Side-chain recognition between a minibinder and a cupin protein

A surface that mixes exposed backbone, charged side chains and nonpolar groups poses a chemical problem: a binder must cover the oily parts while compensating any polar group that it takes out of water. Such a site, built from helices and loops, was presented by the target, a Cupin 2 conserved barrel domain-containing protein from Actinomycetes.

Target sequence: MSADERSNRMSFFTSAGAPTLDEDGMMSPPRIDREVYTNLDISPIADGQHVTVPFKGEGPNGFSLVHSWFGAGFRLPRHSHSADCLYYVLSGEIIMGSRTLGRGDGFFVAADAPYTYTAGPDGAEVLEFRTSTSFDMNVRDQTAERWKPIVDAALANRESWAAARAAR

Starting minibinder, 70 residues: MKDYNYLTFSEMARLLHAIEKNPDPDAIDHKAFGLTKSDIKKIIERAKYLEDAEDYRELIAFVNELAKQK

In silico complex, binder last:
Amino acid sequence: MSADERSNRMSFFTSAGAPTLDEDGMMSPPRIDREVYTNLDISPIADGQHVTVPFKGEGPNGFSLVHSWFGAGFRLPRHSHSADCLYYVLSGEIIMGSRTLGRGDGFFVAADAPYTYTAGPDGAEVLEFRTSTSFDMNVRDQTAERWKPIVDAALANRESWAAARAAR
Amino acid sequence: MKDYNYLTFSEMARLLHAIEKNPDPDAIDHKAFGLTKSDIKKIIERAKYLEDAEDYRELIAFVNELAKQK
């Protein structure tokens, strides 16, 4: 057993050292039906987000922290996760139906409860807190018709997202 | 410079869409994905084998295993 294992009572992280969610792997790849892939190239949506894992605790019920950046107008598909999540808005706004949540605001969403949101006109940064180090992304929109507005928003914002990424 | 040990969401989405539209290894730009033409042939063959699968999760795992070997 290493000294680092004995020092797990306190640990530090930096944003510069944080892996992306894809690199870390704590979220299972989303299941997206064949119809969506057959009828749409959904790859442009990736340019409007950057999602990292600054902290992941020990064991399956460990505390985890995700930092997400979303470009202006980014739209998520409607989805759920297999773990509870507490969201906190660091900058910009997220829009959920008639609600607009800005800096300092947030929401709680229970495991398996479906939700979606759109990043506001200046984008958004959020923190996501879970007491889970392994969870899914269960996409509830499983038709090309449902995904088309998400892809259209991505294509419409392509240049602004590229500029925002270059400035970061 | 891209990490070729796995495909990103964007790369995977583009690859799967391309295969669904035209399952021809010569029509797919394998270098864009950090894969070989032989890899693309294997992926197309696996996709045909899995044509009755409910989703792409098994195929995605197979693609990432091929990418990991690079």

All structures and binding outcomes described here came from prediction, and none was measured. In the starting model, the binder's first helix lay along the target from Ile32 to Ile45, and its third helix met target Arg31, Arg34 and Tyr37. Each mutant was made from the current lead, the best design up to that point, and compared with it.

1. For glutamine in place of Ala13, predicted binding to the target was lower. The alanine, in the binder's first helix, had rested against target Ile42 and Ser43, whereas the mutant could not be placed reliably. A space suited to a methyl group probably had little room for a longer, polar side chain.

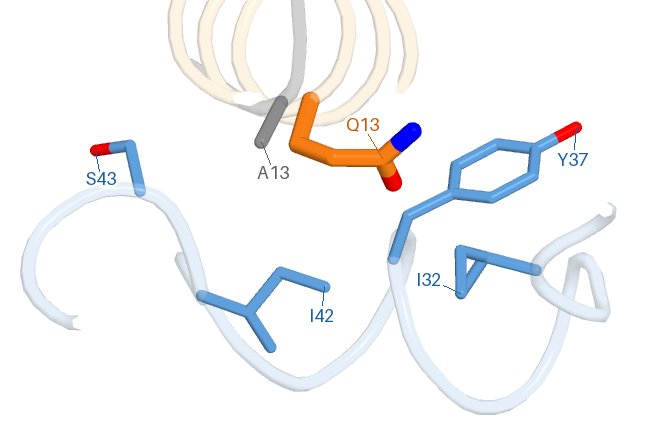
Glutamine (orange) in place of binder Ala13 (gray), with target Ile32, Tyr37, Ile42 and Ser43 in blue. These views use one predicted model apiece and draw its polar contacts as dashes; only those that persist from model to model count as bonds in the text.

2. Relative to the current lead, arginine in place of His17 greatly weakened the predicted association. This first-helix histidine had hydrogen-bonded to the backbone of target Tyr37 and Leu40 while lying against Leu40 and Asp41. The mutant had no dependable bound structure, suggesting that a long, flexible side chain could not reproduce the ring's geometry.

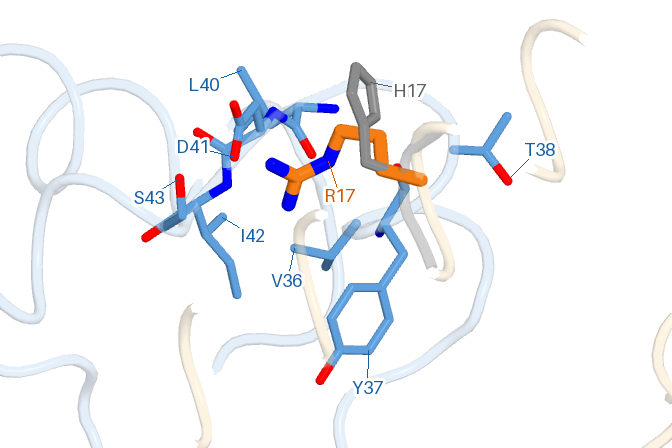
Arginine in place of binder His17, superimposed on the earlier design's pose, with target Tyr37, Thr38, Leu40 and Asp41.

3. With tryptophan in place of Tyr56, computed affinity roughly held. The tyrosine, in the third helix, had touched target Arg34 and Tyr37, and tryptophan kept only the Arg34 contact. A different aromatic ring seemed tolerable but offered no advantage, so tyrosine stayed.

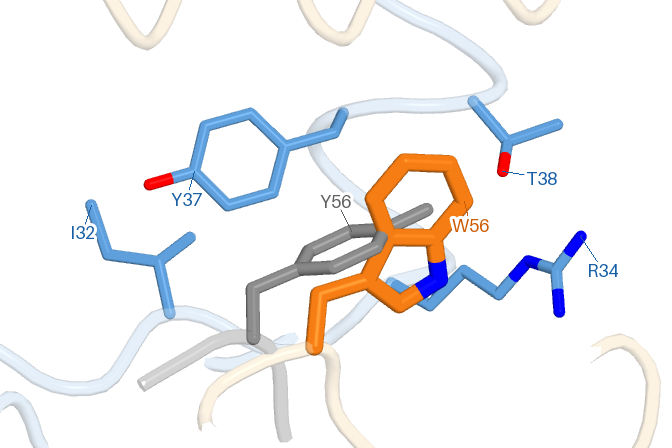
Tryptophan in place of binder Tyr56, with target Ile32, Arg34, Tyr37 and Thr38.

4. The mutant with aspartate in place of Tyr56 was predicted to bind more loosely than the current lead. Its position on the target was uncertain. Although a carboxylate might in principle pair with target Arg34, the two edits here suggested that a broad ring against that residue was worth more than an opposite charge.

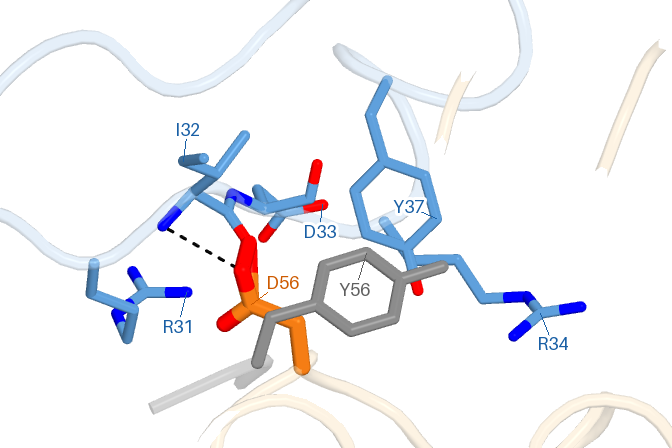
Aspartate in place of binder Tyr56, with target Arg31, Asp33, Arg34 and Tyr37.

5. For isoleucine in place of Leu50, modelled binding was far lower. This binder loop residue had hydrogen-bonded to target Arg34 through its backbone, and the mutant gave no trustworthy complex. That contact alone did not explain the loss, though isoleucine branches next to the main chain and may have disfavored the loop's shape.

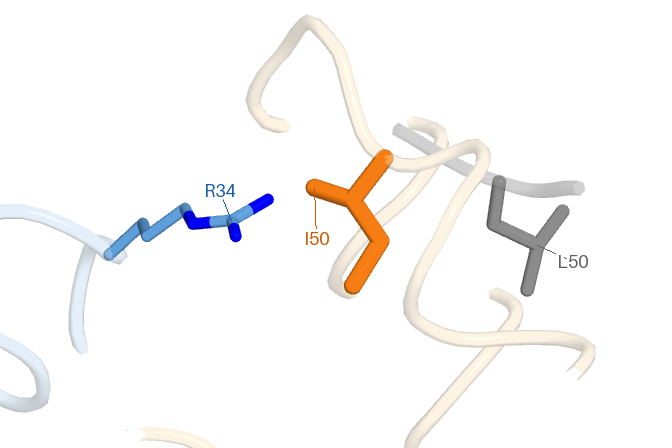
Isoleucine in place of binder Leu50, with target Arg34.

6. Compared with the current lead, aspartate in place of Glu20 sharply weakened the computed association. From the first helix, glutamate had formed a salt bridge with target Arg34 and had both touched and hydrogen-bonded to target Thr38. The mutant could not be positioned with confidence. Since the charge was unchanged, the missing methylene probably cost reach or packing.

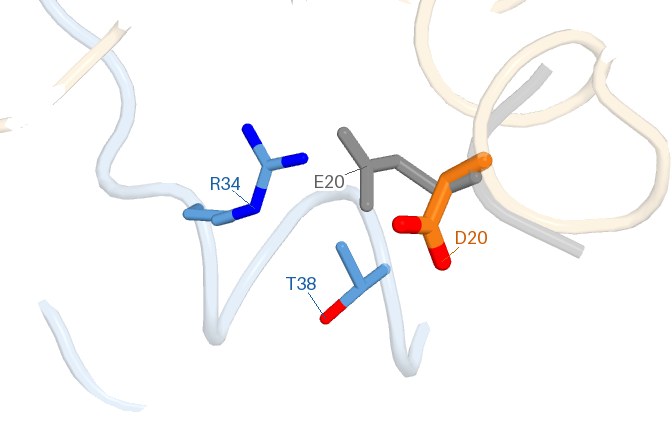
Aspartate in place of binder Glu20, with target Arg34 and Thr38.

7. As a result of leucine in place of Glu20, predicted affinity increased. The salt bridge and side-chain hydrogen bond gave way to packing against target Arg34, Tyr37 and Thr38. Binder His17 gained a hydrogen bond to the target's Thr38 backbone, while binder Asp55 left target Arg31. Covering the nonpolar parts of this patch apparently mattered more than pairing its charge. This mutant became the current lead.

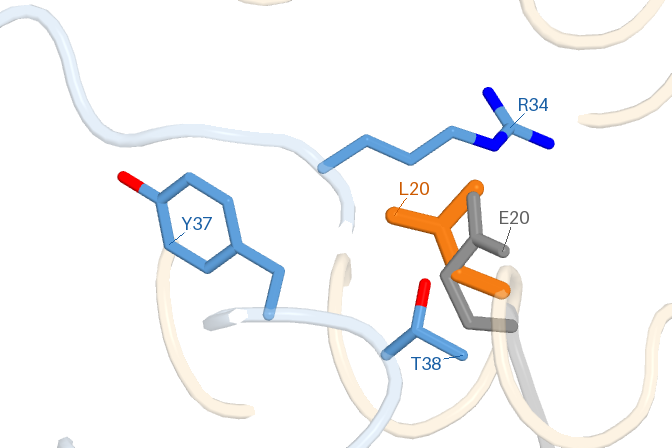
Leucine in place of binder Glu20, with target Arg34, Tyr37 and Thr38.

8. With arginine in place of His17, now alongside Leu20, the binder was expected to be far looser than the current lead. Arginine lay against target Tyr37, Leu40 and Asp41 but made none of histidine's hydrogen bonds to the target backbone, and binder Leu20 lost touch with target Thr38. New contacts from binder Tyr6 and Ser10 evidently did not compensate.

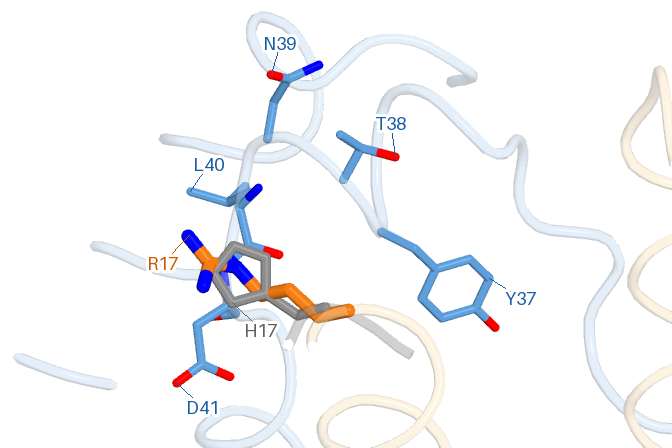
Arginine in place of binder His17, with target residues Tyr37 through Asp41.

9. For alanine in place of Ser10, computed binding was higher. The serine, in the first helix, had only grazed target Ser43 and Ala46, whereas alanine settled against Ser43. Binder Tyr6, Asp55 and Arg57 gained contacts with target Glu23, Arg31 and Pro29, respectively, although binder Phe9 lost target Ile32. A snug methyl group and alanine's preference for helices may both have helped. The edit joined Leu20 in the current lead.

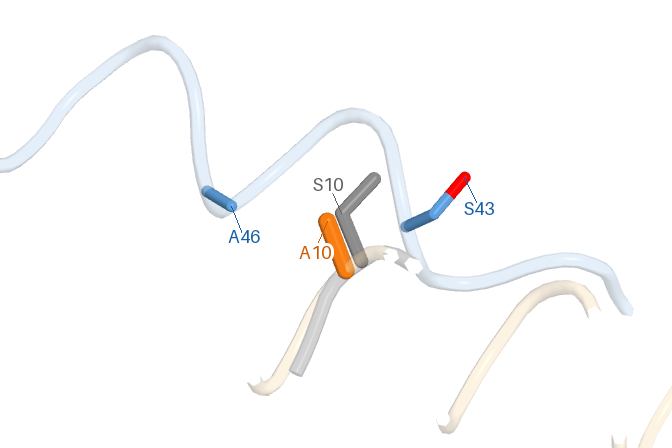
Alanine in place of binder Ser10, with target Ser43 and Ala46.

10. Relative to the current lead, phenylalanine in place of His17 greatly weakened the modelled association. The new ring touched the target from Thr38 to Asp41 but, lacking nitrogen atoms, could not keep the hydrogen bonds to the target's Tyr37 and Thr38 backbone. Binder Tyr6 and Phe9 also lost their hold on target Asp22. Aromatic shape alone appeared insufficient.

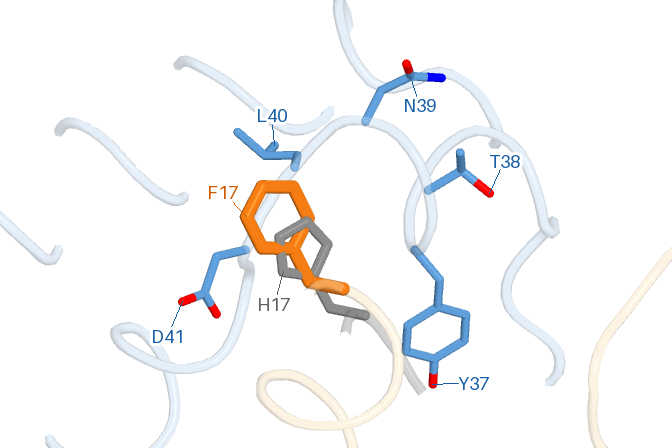
Phenylalanine in place of binder His17, with target residues Tyr37 through Asp41.

11. As a result of leucine in place of Ala10, predicted affinity decreased. Leucine reached beyond target Ser43 to Ile42, Ile45 and Ala46, and some neighboring contacts formed. However, binder Tyr6, Phe9 and Ala13 parted from target Glu23, Ile45 and Ser43, respectively. The added bulk probably shifted the seating of the helix.

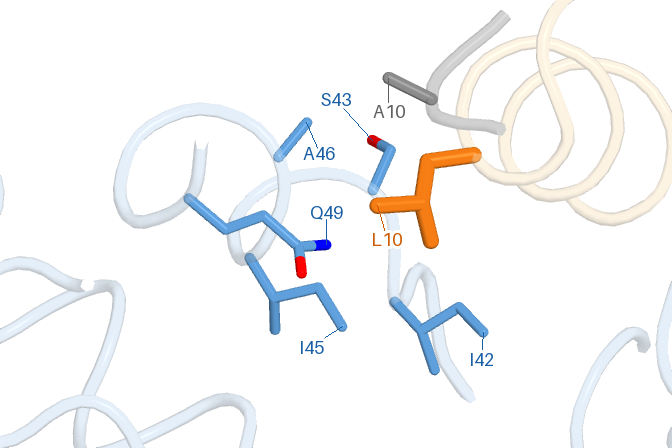
Leucine in place of binder Ala10, with target Ile42, Ser43, Ile45 and Ala46.

12. The mutant with tryptophan in place of Arg57 was computed to be a looser binder. This third-helix arginine had lain against target Pro29, Pro30 and Arg31, despite sharing a charge with the last. Tryptophan removed that like-charge pairing but lost Pro30, and binder contacts with target Asp22 and Glu23 also disappeared. Arginine's fit seemingly outweighed any repulsion.

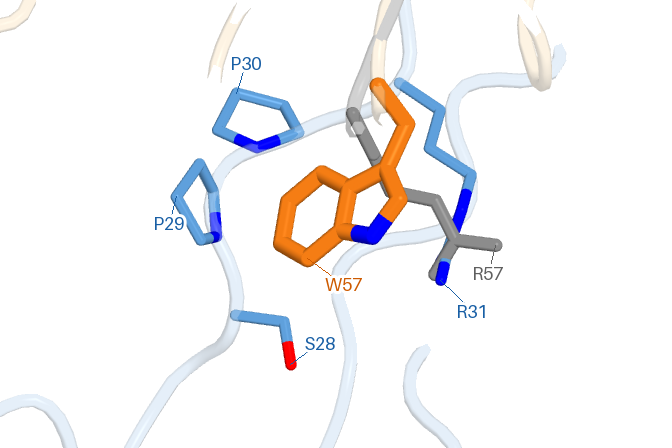
Tryptophan in place of binder Arg57, with target Ser28, Pro29, Pro30 and Arg31.

13. For alanine in place of Leu50, predicted binding was far higher. In the current lead, the leucine had no persistent contact with the target. After the edit, the backbones of binder Ala47, Ala50 and Glu51 all hydrogen-bonded to target Arg34. Binder Leu20 regained target Tyr37, while binder Asp55 lost target Arg31. A small, unbranched side chain plausibly let the loop settle as neither leucine nor isoleucine could. The edit was carried forward.

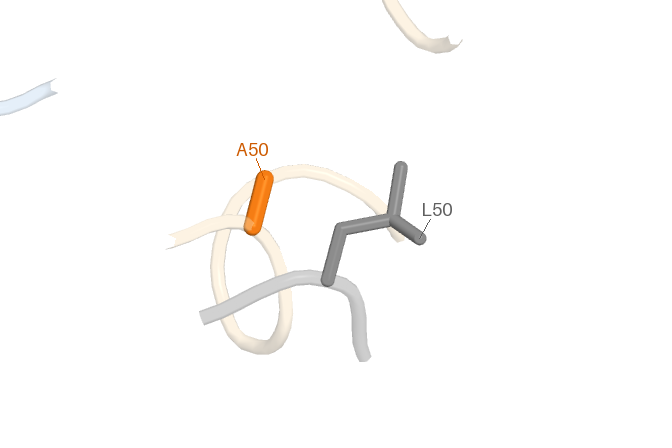
Alanine in place of binder Leu50, with no target residue near enough to be drawn.

14. Against the current lead, threonine in place of Ala47 did not appreciably alter the predicted association. At this second-helix position, both residues hydrogen-bonded to target Arg34 through the backbone, which probably explained why the side chain mattered little. Alanine was retained.

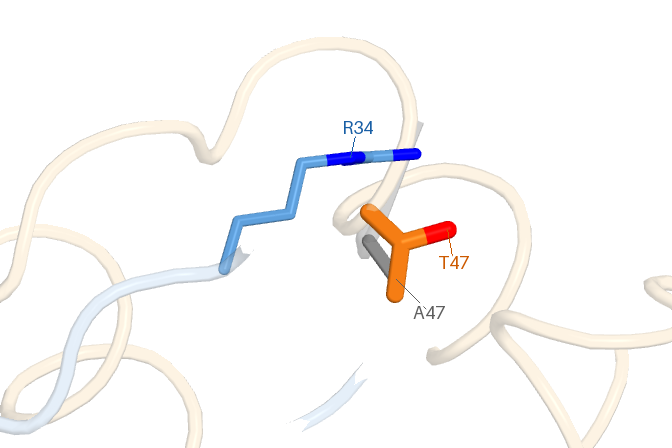
Threonine in place of binder Ala47, with target Arg34.

15. With glutamate in place of Leu20, modelled affinity decreased steeply. Glutamate still touched target Arg34, Tyr37 and Thr38, and it restored the salt bridge and hydrogen bond. Yet binder His17 and Glu51 lost their hydrogen bonds to the backbone of target Thr38 and Arg34, respectively, and binder Ile60 left target Pro30. The cost of stripping water from a carboxylate, together with these losses, may have exceeded the gain.

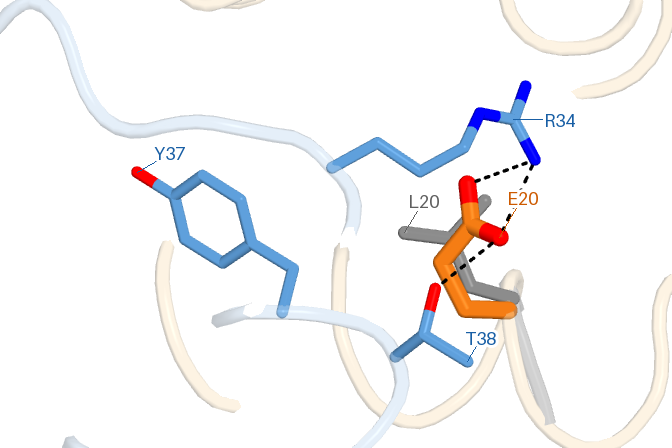
Glutamate in place of binder Leu20, with target Arg34, Tyr37 and Thr38.

16. The mutant with aspartate in place of Leu20 was predicted to bind far more loosely. Aspartate paired with target Arg34 and hydrogen-bonded to target Thr38, but gave up leucine's packing against Arg34 and Tyr37. Binder His17, Glu51 and Ile60 suffered the same losses as with glutamate, again suggesting a preference for a nonpolar side chain.

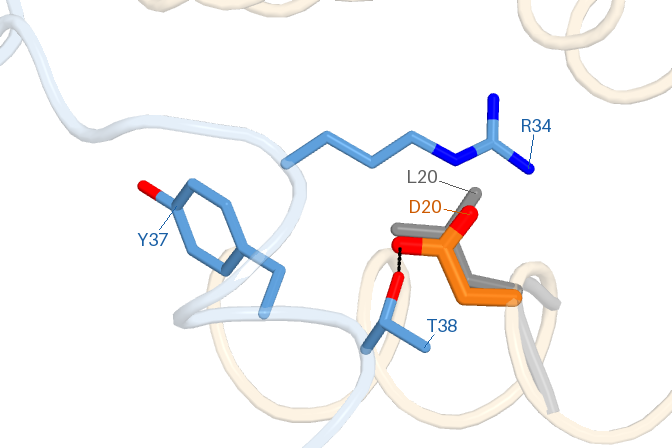
Aspartate in place of binder Leu20, with target Arg34, Tyr37 and Thr38.

The best design overall was mutant 13, carrying alanine in place of Ser10, leucine in place of Glu20 and alanine in place of Leu50. It was predicted to bind far better than the starting design, and its interface was modelled with confidence.

Final sequence: MKDYNYLTFAEMARLLHAILKNPDPDAIDHKAFGLTKSDIKKIIERAKYAEDAEDYRELIAFVNELAKQK

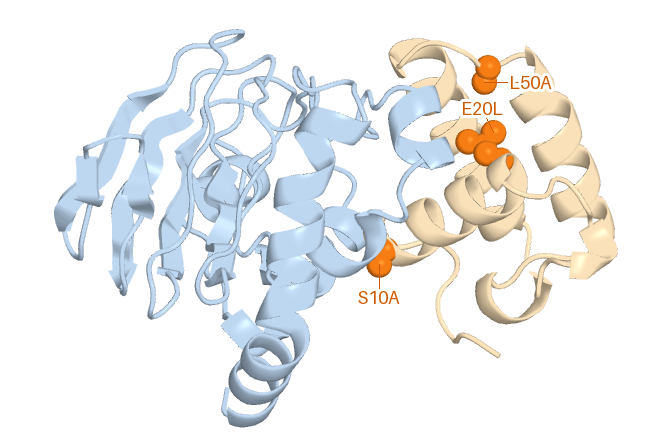
The whole final complex, with the target pale blue, the binder pale orange and the side chains that differ from the start as orange spheres.

For this target, the predictions favored a first helix with binder His17 hydrogen-bonded to the target backbone, nonpolar Leu20 covering target Arg34, Tyr37 and Thr38, and small alanines at positions 10 and 13 beside target Ser43. They also favored alanine at binder position 50, where the surrounding backbone engaged target Arg34, an aromatic ring at 56, and arginine over tryptophan at 57. Binder Tyr6 and Phe9 extended the modelled interface to target Asp22 but were never varied. The predictions disfavored added bulk at 10 and 13, arginine or phenylalanine at 17, branched side chains at 50, aspartate at 56, and acidic residues at 20, even when these formed a salt bridge.